Minibinder design against a bacterial hemerythrin-like protein

The target is a bacterial hemerythrin-like domain-containing protein.

Target sequence: MVMATTHTNTSFRFDIAVIDDQHQHLIDLLDRLGGLVDGQVPEILEVLDALRRYTVEHFSFEEQLMRDHGFPEYESHRHEHEVFEAYVKHLYRRIELGKAVLRQDVQSFLKVWLTRHIQGSDRKYAEYFRQRGVVL

Starting binder sequence: QELSDALAEARGYGFLFAETGDPSYFRDLQAIADDVEDPEERRRIEEIARRAYEEYERNRRRRRRRRRRR

Backbone model:
């Protein structure tokens, strides 16, 4: 729903411009994936590969920020990153080998996980940085 | 959280458990079932867990036939 997307975008913004832009890019990749049907295997693999690569870059950037500023929940946050990375990696491999198709429940998992990760775990480090006066 | 959100998460953790054998994903799946209040939604999540466990066991039996250490 468009109105819900607008509220979701506001809920995802933490006034850390580079992070907010990266989150929007991940959301855009998931929207591109949602516009594909399960028979469009080359297109699906292209978007999943883009998602996999961008996720590595984005999570690495977040992890460096958390380490640089001593975020106390870094390890649990990194574990959440590993869950998402593992999911995308195994999904890509299964579809590439013809052992899976892109189904609605797969797309729902990716979107639900990312939304909850940003609104929950990412919000925690953003609040921590703001409380400590970290300028990014 | 919407009813479909819990099912989507459960299917994702079920997939990861079946692929990797890491019991932490199965525990995450069971935690979702425990937190859901709707009995019908809980039953659907428990079915997802059963299917994930069956797939895991299939992989485990394959490993045992190869005499791989656990």
């Amino acid at each position: 729903m468009v109105m819900a997307t607008t509220h979701t975008n506001t809920s995802f913004r933490f006034d850390i411009a580079v992070i907010d832009d990266q989150h929007q890019h991940l959301i855009d990749l998931l929207d591109r994936l949602g516009g594909l049907v399960d028979g469009q295997v080359p297109e699906i693999l292209e978007v999943l590969d883009a998602l996999r690569r961008y996720t590595v870059e984005h999570f690495s950037f977040e992890e460096q920020l958390m380490r640089d500023h001593g975020f106390p929940e870094y390890e649990s946050h990194r574990h959440e990153h590993e869950v998402f990375e593992a999911y995308v990696k195994h999904l890509y491999r299964r579809i590439e080998l013809g052992k899976a198709v892109l189904r609605q429940d797969v797309q729902s998992f990716l979107k639900v996980w990312l939304t909850r990760h940003i609104q929950g775990s990412d919000r925690k480090y953003a609040e921590y940085f703001r409380q400590r006066g970290v300028v990014l | 959280q919407e009813l479909s959100d819990a099912l989507a998460e459960a299917r994702g953790y079920g997939f990861l458990f079946a692929e990797t054998g890491d019991p932490s994903y199965f525990r995450d799946l069971q935690a979702i079932a425990d937190d859901v209040e709707d009995p019908e939604e809980r039953r659907r999540i428990e079915e997802i867990a059963r299917r994930a466990y069956e797939e895991y066991e299939r992989n485990r039996r394959r490993r045992r036939r190869r005499r791989r250490r656990r």

Every structure here is computed, and every verdict on binding is a prediction drawn from those structures, not a measurement.

Candidate 1. Does Asp5Glu hurt the binder's binding? Prediction: yes, it hurts. In the starting design, our first baseline, Asp5 sits in the binder's first helix against the target's Val112. Glutamate keeps the charge and adds one carbon, yet the model can no longer place the binder reliably. The old contact does not explain why so modest a change matters.

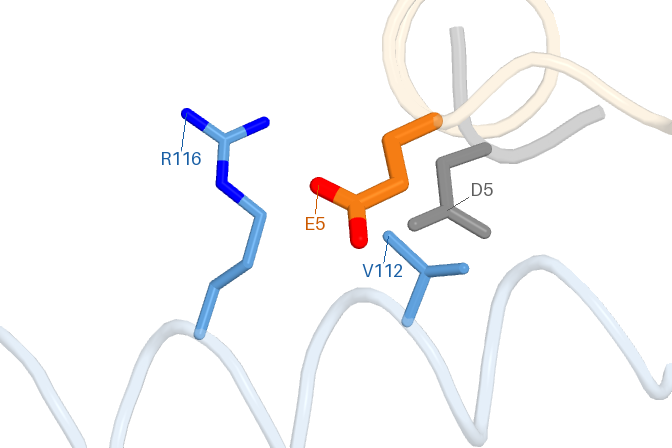
Asp5Glu beside the target's Val112 and Arg116, with the old side chain gray, the new one orange and target residues blue. In every panel, a dashed line is a polar contact in that particular model; the discussion ignores those that don't recur across predictions.

Candidate 2. After Ala8Tyr, does the binder hold the target more or less avidly? Prediction: less avidly, it seems. Ala8, in the first helix, rests on the target's Ser108, and tyrosine reaches Phe109 and Val112 as well. Elsewhere, the binder's Asp5 gains contact with the target's Arg116, but Glu9 loses the target's Val112 and Phe15 loses its Leu91. The bulky ring may shift the helix, costing more than it adds.

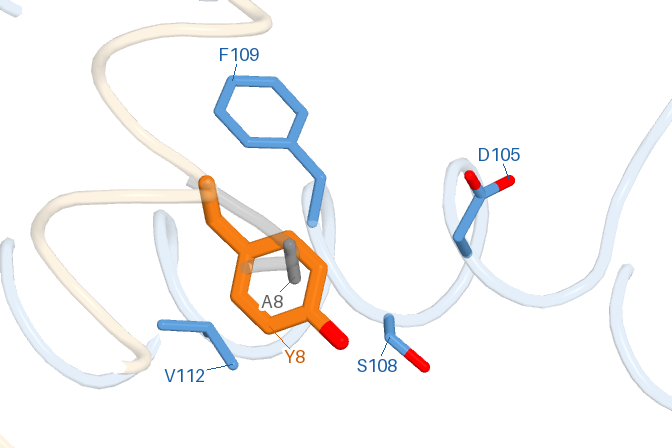
Ala8Tyr with the target's Asp105, Ser108, Phe109 and Val112.

Candidate 3. Following Arg11His, Leu16Val and Tyr25His, how does the binder compare with the baseline? Prediction: it binds far worse. Arg11 forms a salt bridge with the target's Asp105, Leu16 lies against its Ala86 and Tyr87, and Tyr25, from the binder's second helix, meets its Val83. Each replacement is shorter, and no dependable binding position emerges. The blame cannot be divided among them.

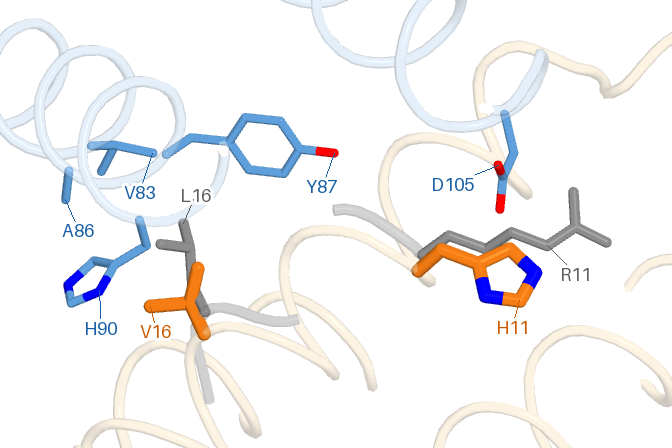
Leu16Val and Arg11His overlaid on the baseline pose, near the target's Ala86, Tyr87 and Asp105.

Candidate 4. Claim: the variant with Gln1Asn, Phe15Leu and Glu19Gln binds about as well as the baseline. True or false? Prediction: false; it binds much worse. Gln1, at the binder's tip, has no lasting target contact. Phe15, however, nestles among the target's Tyr87, His90, Leu91 and Arg94, while Glu19 touches His90 and pairs with Arg94. Losing both the ring and the charge plausibly loosens this end of the interface, and the variant's placement is uncertain.

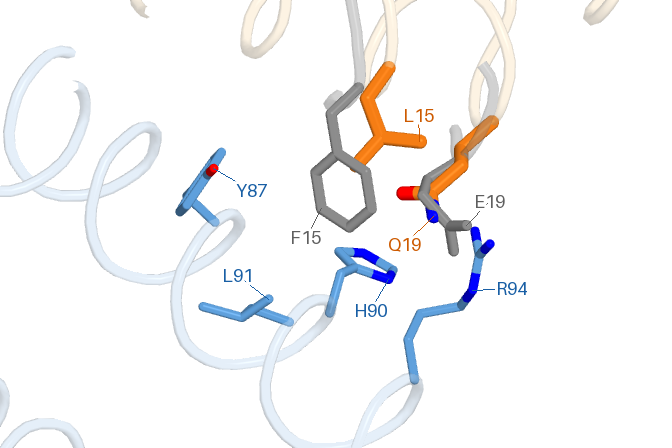
Phe15Leu and Glu19Gln overlaid on the baseline pose, with the target's Tyr87, His90, Leu91 and Arg94.

Candidate 5. Is Tyr13Leu positive, negative or null for affinity? Prediction: strongly negative, most likely. Tyr13, in the first helix, only grazes the target's Val83 and Phe109, yet with leucine the binder finds no convincing position. Such light contacts hardly explain the size of the loss. Perhaps the ring fills space or supports the binder's fold in a way leucine cannot.

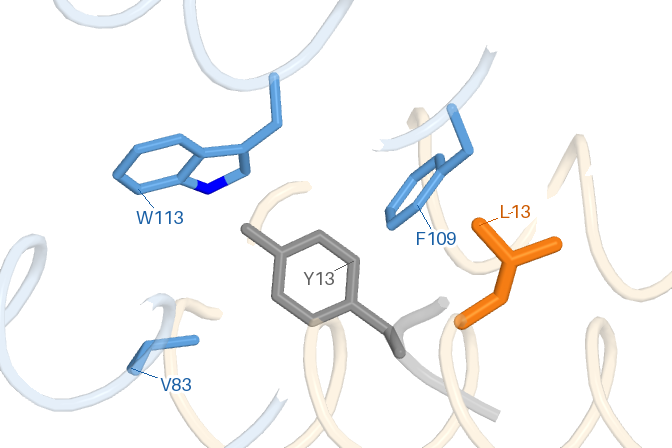
Tyr13Leu with the target's Val83, Phe109 and Trp113.

Candidate 6. Do Tyr13His, Phe15Gln and Tyr25Lys bring about stronger binding than the baseline's? Prediction: no, binding weakens sharply. Three aromatic side chains become more polar: Tyr13 near the target's Val83 and Phe109, Phe15 beside its Tyr87 and Leu91, and Tyr25 on its Val83. The modelled complex becomes unreliable. These largely nonpolar surfaces probably prefer nonpolar partners, although no single mutation is isolated.

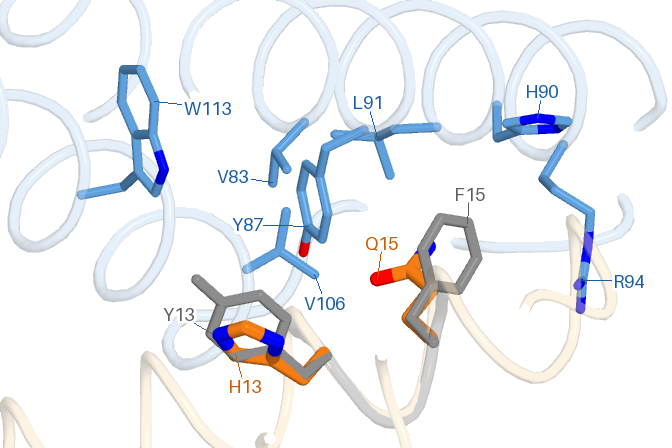
Phe15Gln and Tyr13His overlaid on the baseline pose, near the target's Val83, Tyr87, His90 and Leu91.

Candidate 7. Do Glu9Tyr, Arg11His and Phe15Leu hurt binding? Prediction: yes, badly. Glu9 lies against the target's Val112 and forms a salt bridge with its Arg116, while Arg11 pairs with its Asp105. The variant gives up both charge pairs along with the Phe15 ring, and its docking is left unresolved. We cannot tell which loss matters most.

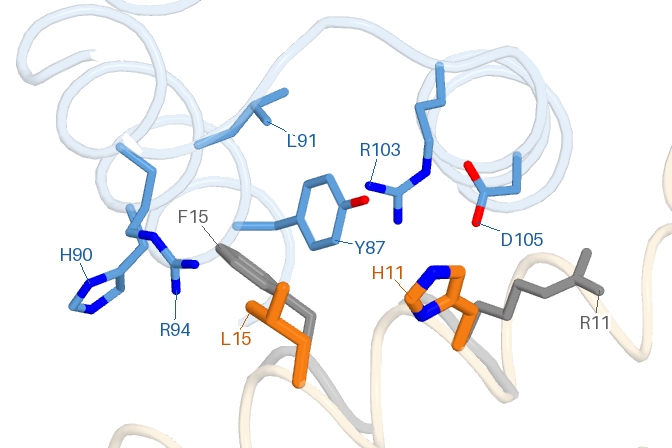
Phe15Leu and Arg11His overlaid on the baseline pose, near the target's Tyr87, Leu91, Arg94 and Asp105.

Candidate 8. After Ala8Lys, does the binder bind more or less avidly? Prediction: less avidly, apparently. The small methyl group against the target's Ser108 becomes a long, charged chain, and the model is unsure where the binder sits. Since tyrosine also fares worse here, the likely lesson is that this position favors a small residue.

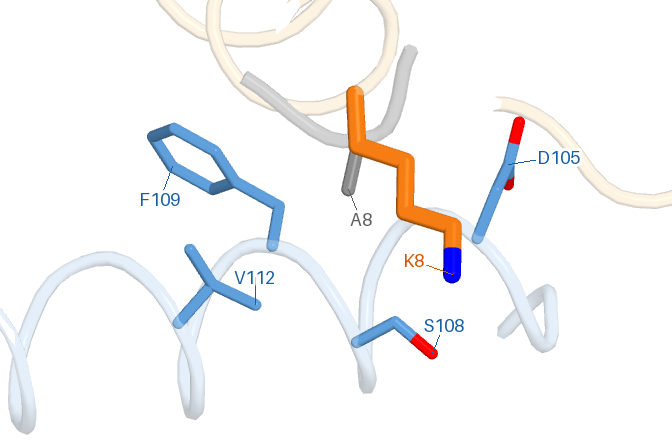
Ala8Lys with the target's Asp105, Ser108, Phe109 and Val112.

Candidate 9. Following Glu9Leu, how does the binder compare with the baseline? Prediction: it binds far better. Leucine gives up the salt bridge to the target's Arg116 but still touches that residue and Val112, and it adds Phe109 and Trp113. Together these offer a mostly hydrophobic patch, where burying a leucine is probably worth more than an exposed charge pair. Glu9Leu is carried forward in the new baseline.

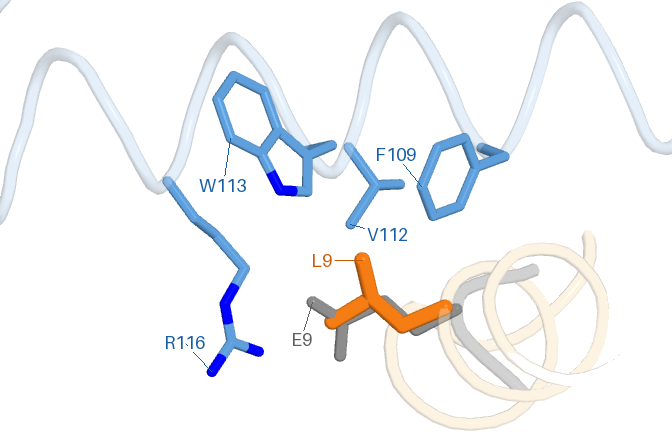
Glu9Leu with the target's Phe109, Val112, Trp113 and Arg116.

Candidate 10. True or false: adding Ala8His, Leu16Phe and Glu19Asn leaves binding about equal to the baseline's? Prediction: false; the variant binds far worse. Larger side chains replace Ala8, on the target's Ser108, and Leu16, on its Ala86 and Tyr87. Asparagine also removes the charge that pairs Glu19 with the target's Arg94. Crowding, the lost charge or both could explain why no trustworthy arrangement is found.

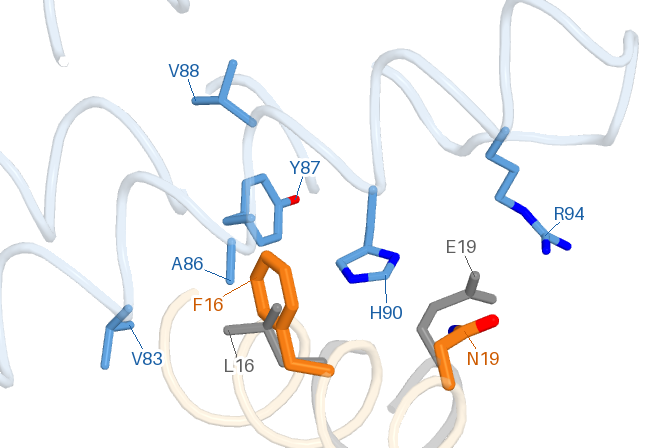
Leu16Phe and Glu19Asn overlaid on the baseline pose, near the target's Ala86, Tyr87, His90 and Arg94.

Candidate 11. How would you rate Asp5Ile for affinity: positive, negative or null? Prediction: very negative, most likely. Asp5 touches the target's Val112, so a hydrophobic replacement might look natural, but the binder's position becomes doubtful. The target's Arg116 is also nearby, and with Glu9 gone, an acidic side chain here may be valuable.

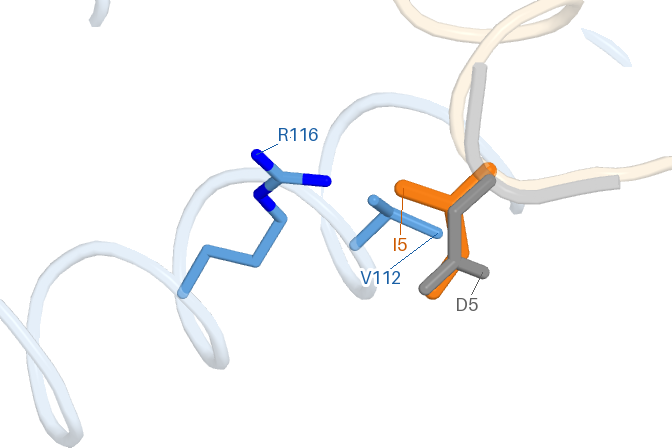
Asp5Ile overlaid on the baseline pose, beside the target's Val112 and Arg116.

Candidate 12. Do Asp5Glu, Phe17Leu and Gln30Met bring about stronger binding than the baseline's? Prediction: yes, stronger binding results. Glu5 keeps the contact with the target's Val112 and gains a salt bridge to its Arg116. Positions 17 and 30, in the binder's first and second helices, make no persistent target contact before or after. Asp5Glu alone was unfavorable when Glu9 was present, so Leu9 may have freed Arg116 for a new partner. The other two mutations could also contribute through the fold, so the credit stays with the trio. All three join the baseline.

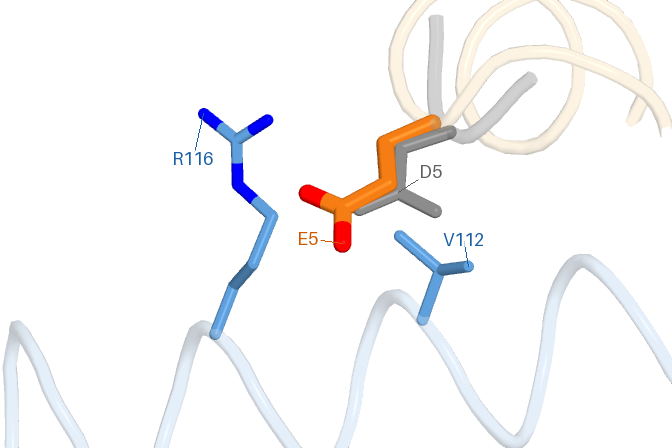
Asp5Glu with the target's Val112 and Arg116.

Candidate 13. Is binding hurt by Glu5Trp, Leu16Trp and Glu19Asn? Prediction: yes, severely. The binder loses its salt bridges from Glu5 to the target's Arg116 and from Glu19 to its Arg94. Leu16, which now touches the target's Val83 as well as Ala86 and Tyr87, becomes a much larger ring that may not fit. The model cannot settle on a complex, and any of the three could be responsible.

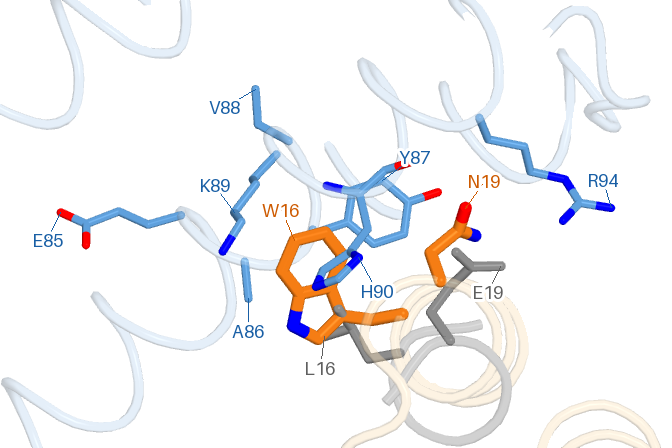
Leu16Trp and Glu19Asn overlaid on the baseline pose, near the target's Ala86, Tyr87, His90 and Arg94.

Candidate 14. With Glu5Lys, Tyr13Trp and Phe15Tyr, is the target bound more or less avidly? Prediction: far less avidly, it seems. Lysine puts a positive charge where Glu5 pairs with the target's Arg116. Tyr13, by now resting properly on the target's Val83 and Phe109, grows larger, and Phe15 gains a hydroxyl in its site by the target's Leu91. Repulsion and crowding are both plausible, but with no reliable placement, neither is established.

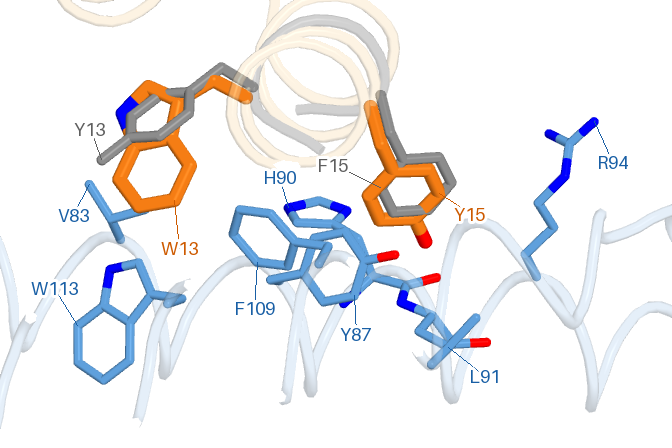
Tyr13Trp and Phe15Tyr overlaid on the baseline pose, near the target's Val83, Tyr87, Leu91 and Phe109.

Candidate 15. Following Ser4Thr, how does the binder compare with the baseline? Prediction: it binds comparably. Position 4 lies in the loop before the binder's first helix, and neither residue keeps in contact with the target. The extra methyl group seems to have little to act on, and the baseline retains serine.

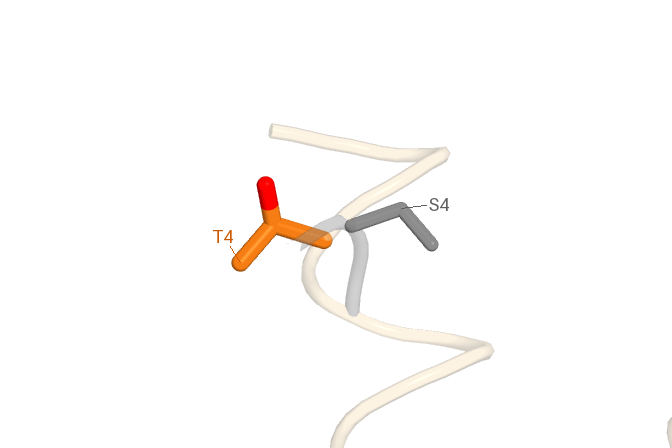
Close-up of Ser4Thr, with no target residue near enough to be drawn.

Candidate 16. Claim: the variant with Leu9Tyr, Phe15Tyr and Asp28Leu and the baseline bind about equally. True or false? Prediction: false; the variant binds much worse. Tyrosine brings bulk and a hydroxyl to the hydrophobic sites of both Leu9, by the target's Phe109 and Trp113, and Phe15. In the second helix, leucine cannot make Asp28's hydrogen bond to the target's His79. The binding position is again unclear, and the three effects cannot be separated.

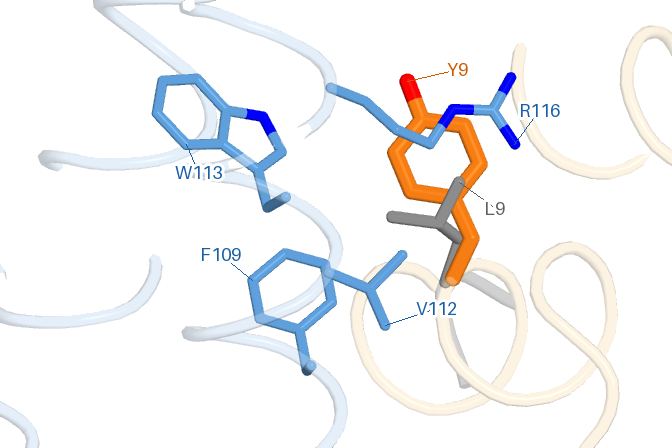
Leu9Tyr overlaid on the baseline pose, with the target's Phe109, Val112, Trp113 and Arg116.

Candidate 17. Is Leu3Val positive, negative or null for affinity? Prediction: null, most likely. This residue also lies in the binder's opening loop, where neither leucine nor valine engages the target consistently. Trimming it presumably leaves the interface undisturbed, and the baseline keeps leucine.

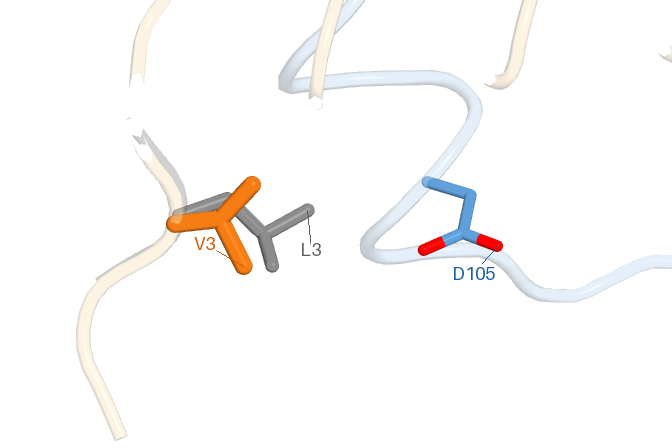
Leu3Val near the target's Asp105.

The best design overall is candidate 12, which carries Asp5Glu, Glu9Leu, Phe17Leu and Gln30Met. Its interface is modelled with confidence, and it is predicted to bind far better than the starting design.

Final binder sequence: QELSEALALARGYGFLLAETGDPSYFRDLMAIADDVEDPEERRRIEEIARRAYEEYERNRRRRRRRRRRR

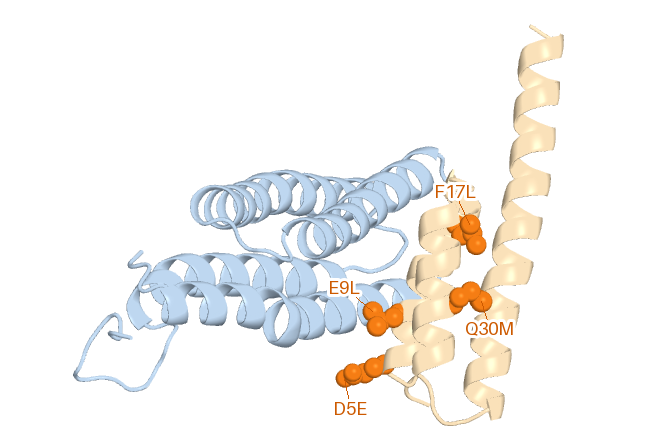
The whole final complex, with the target pale blue, the binder pale orange and the side chains that differ from the start as orange spheres.

What does this target want from a binder? The predictions favor a helix with a hydrophobic face laid across the target's helices. Single mutations give the clearest evidence: leucine at binder position 9 for the patch formed by the target's Phe109, Val112, Trp113 and Arg116, a small alanine at 8 against its Ser108, and tyrosine at 13 over its Val83 and Phe109. The binder's Phe15, among the target's Tyr87, His90, Leu91 and Arg94, and Leu16, on its Val83, Ala86 and Tyr87, extend this face, though both were changed only alongside other positions.

Around that face, the favored design has complementary polar contacts: the binder's Glu5 with the target's Arg116, Arg11 with Asp105, Glu19 with Arg94, and Asp28 with His79. The binder's Thr20 also rests on the target's His90. Glutamate at 5 is favored only in the company of Leu9, Leu17 and Met30.

The predictions argue against large side chains at binder position 8, isoleucine at 5, leucine at 13 and a return to glutamate at 9. They also disfavor combinations that remove salt bridges while resizing the hydrophobic residues or making them polar. Conservative changes at loop positions 3 and 4 are expected to make little difference.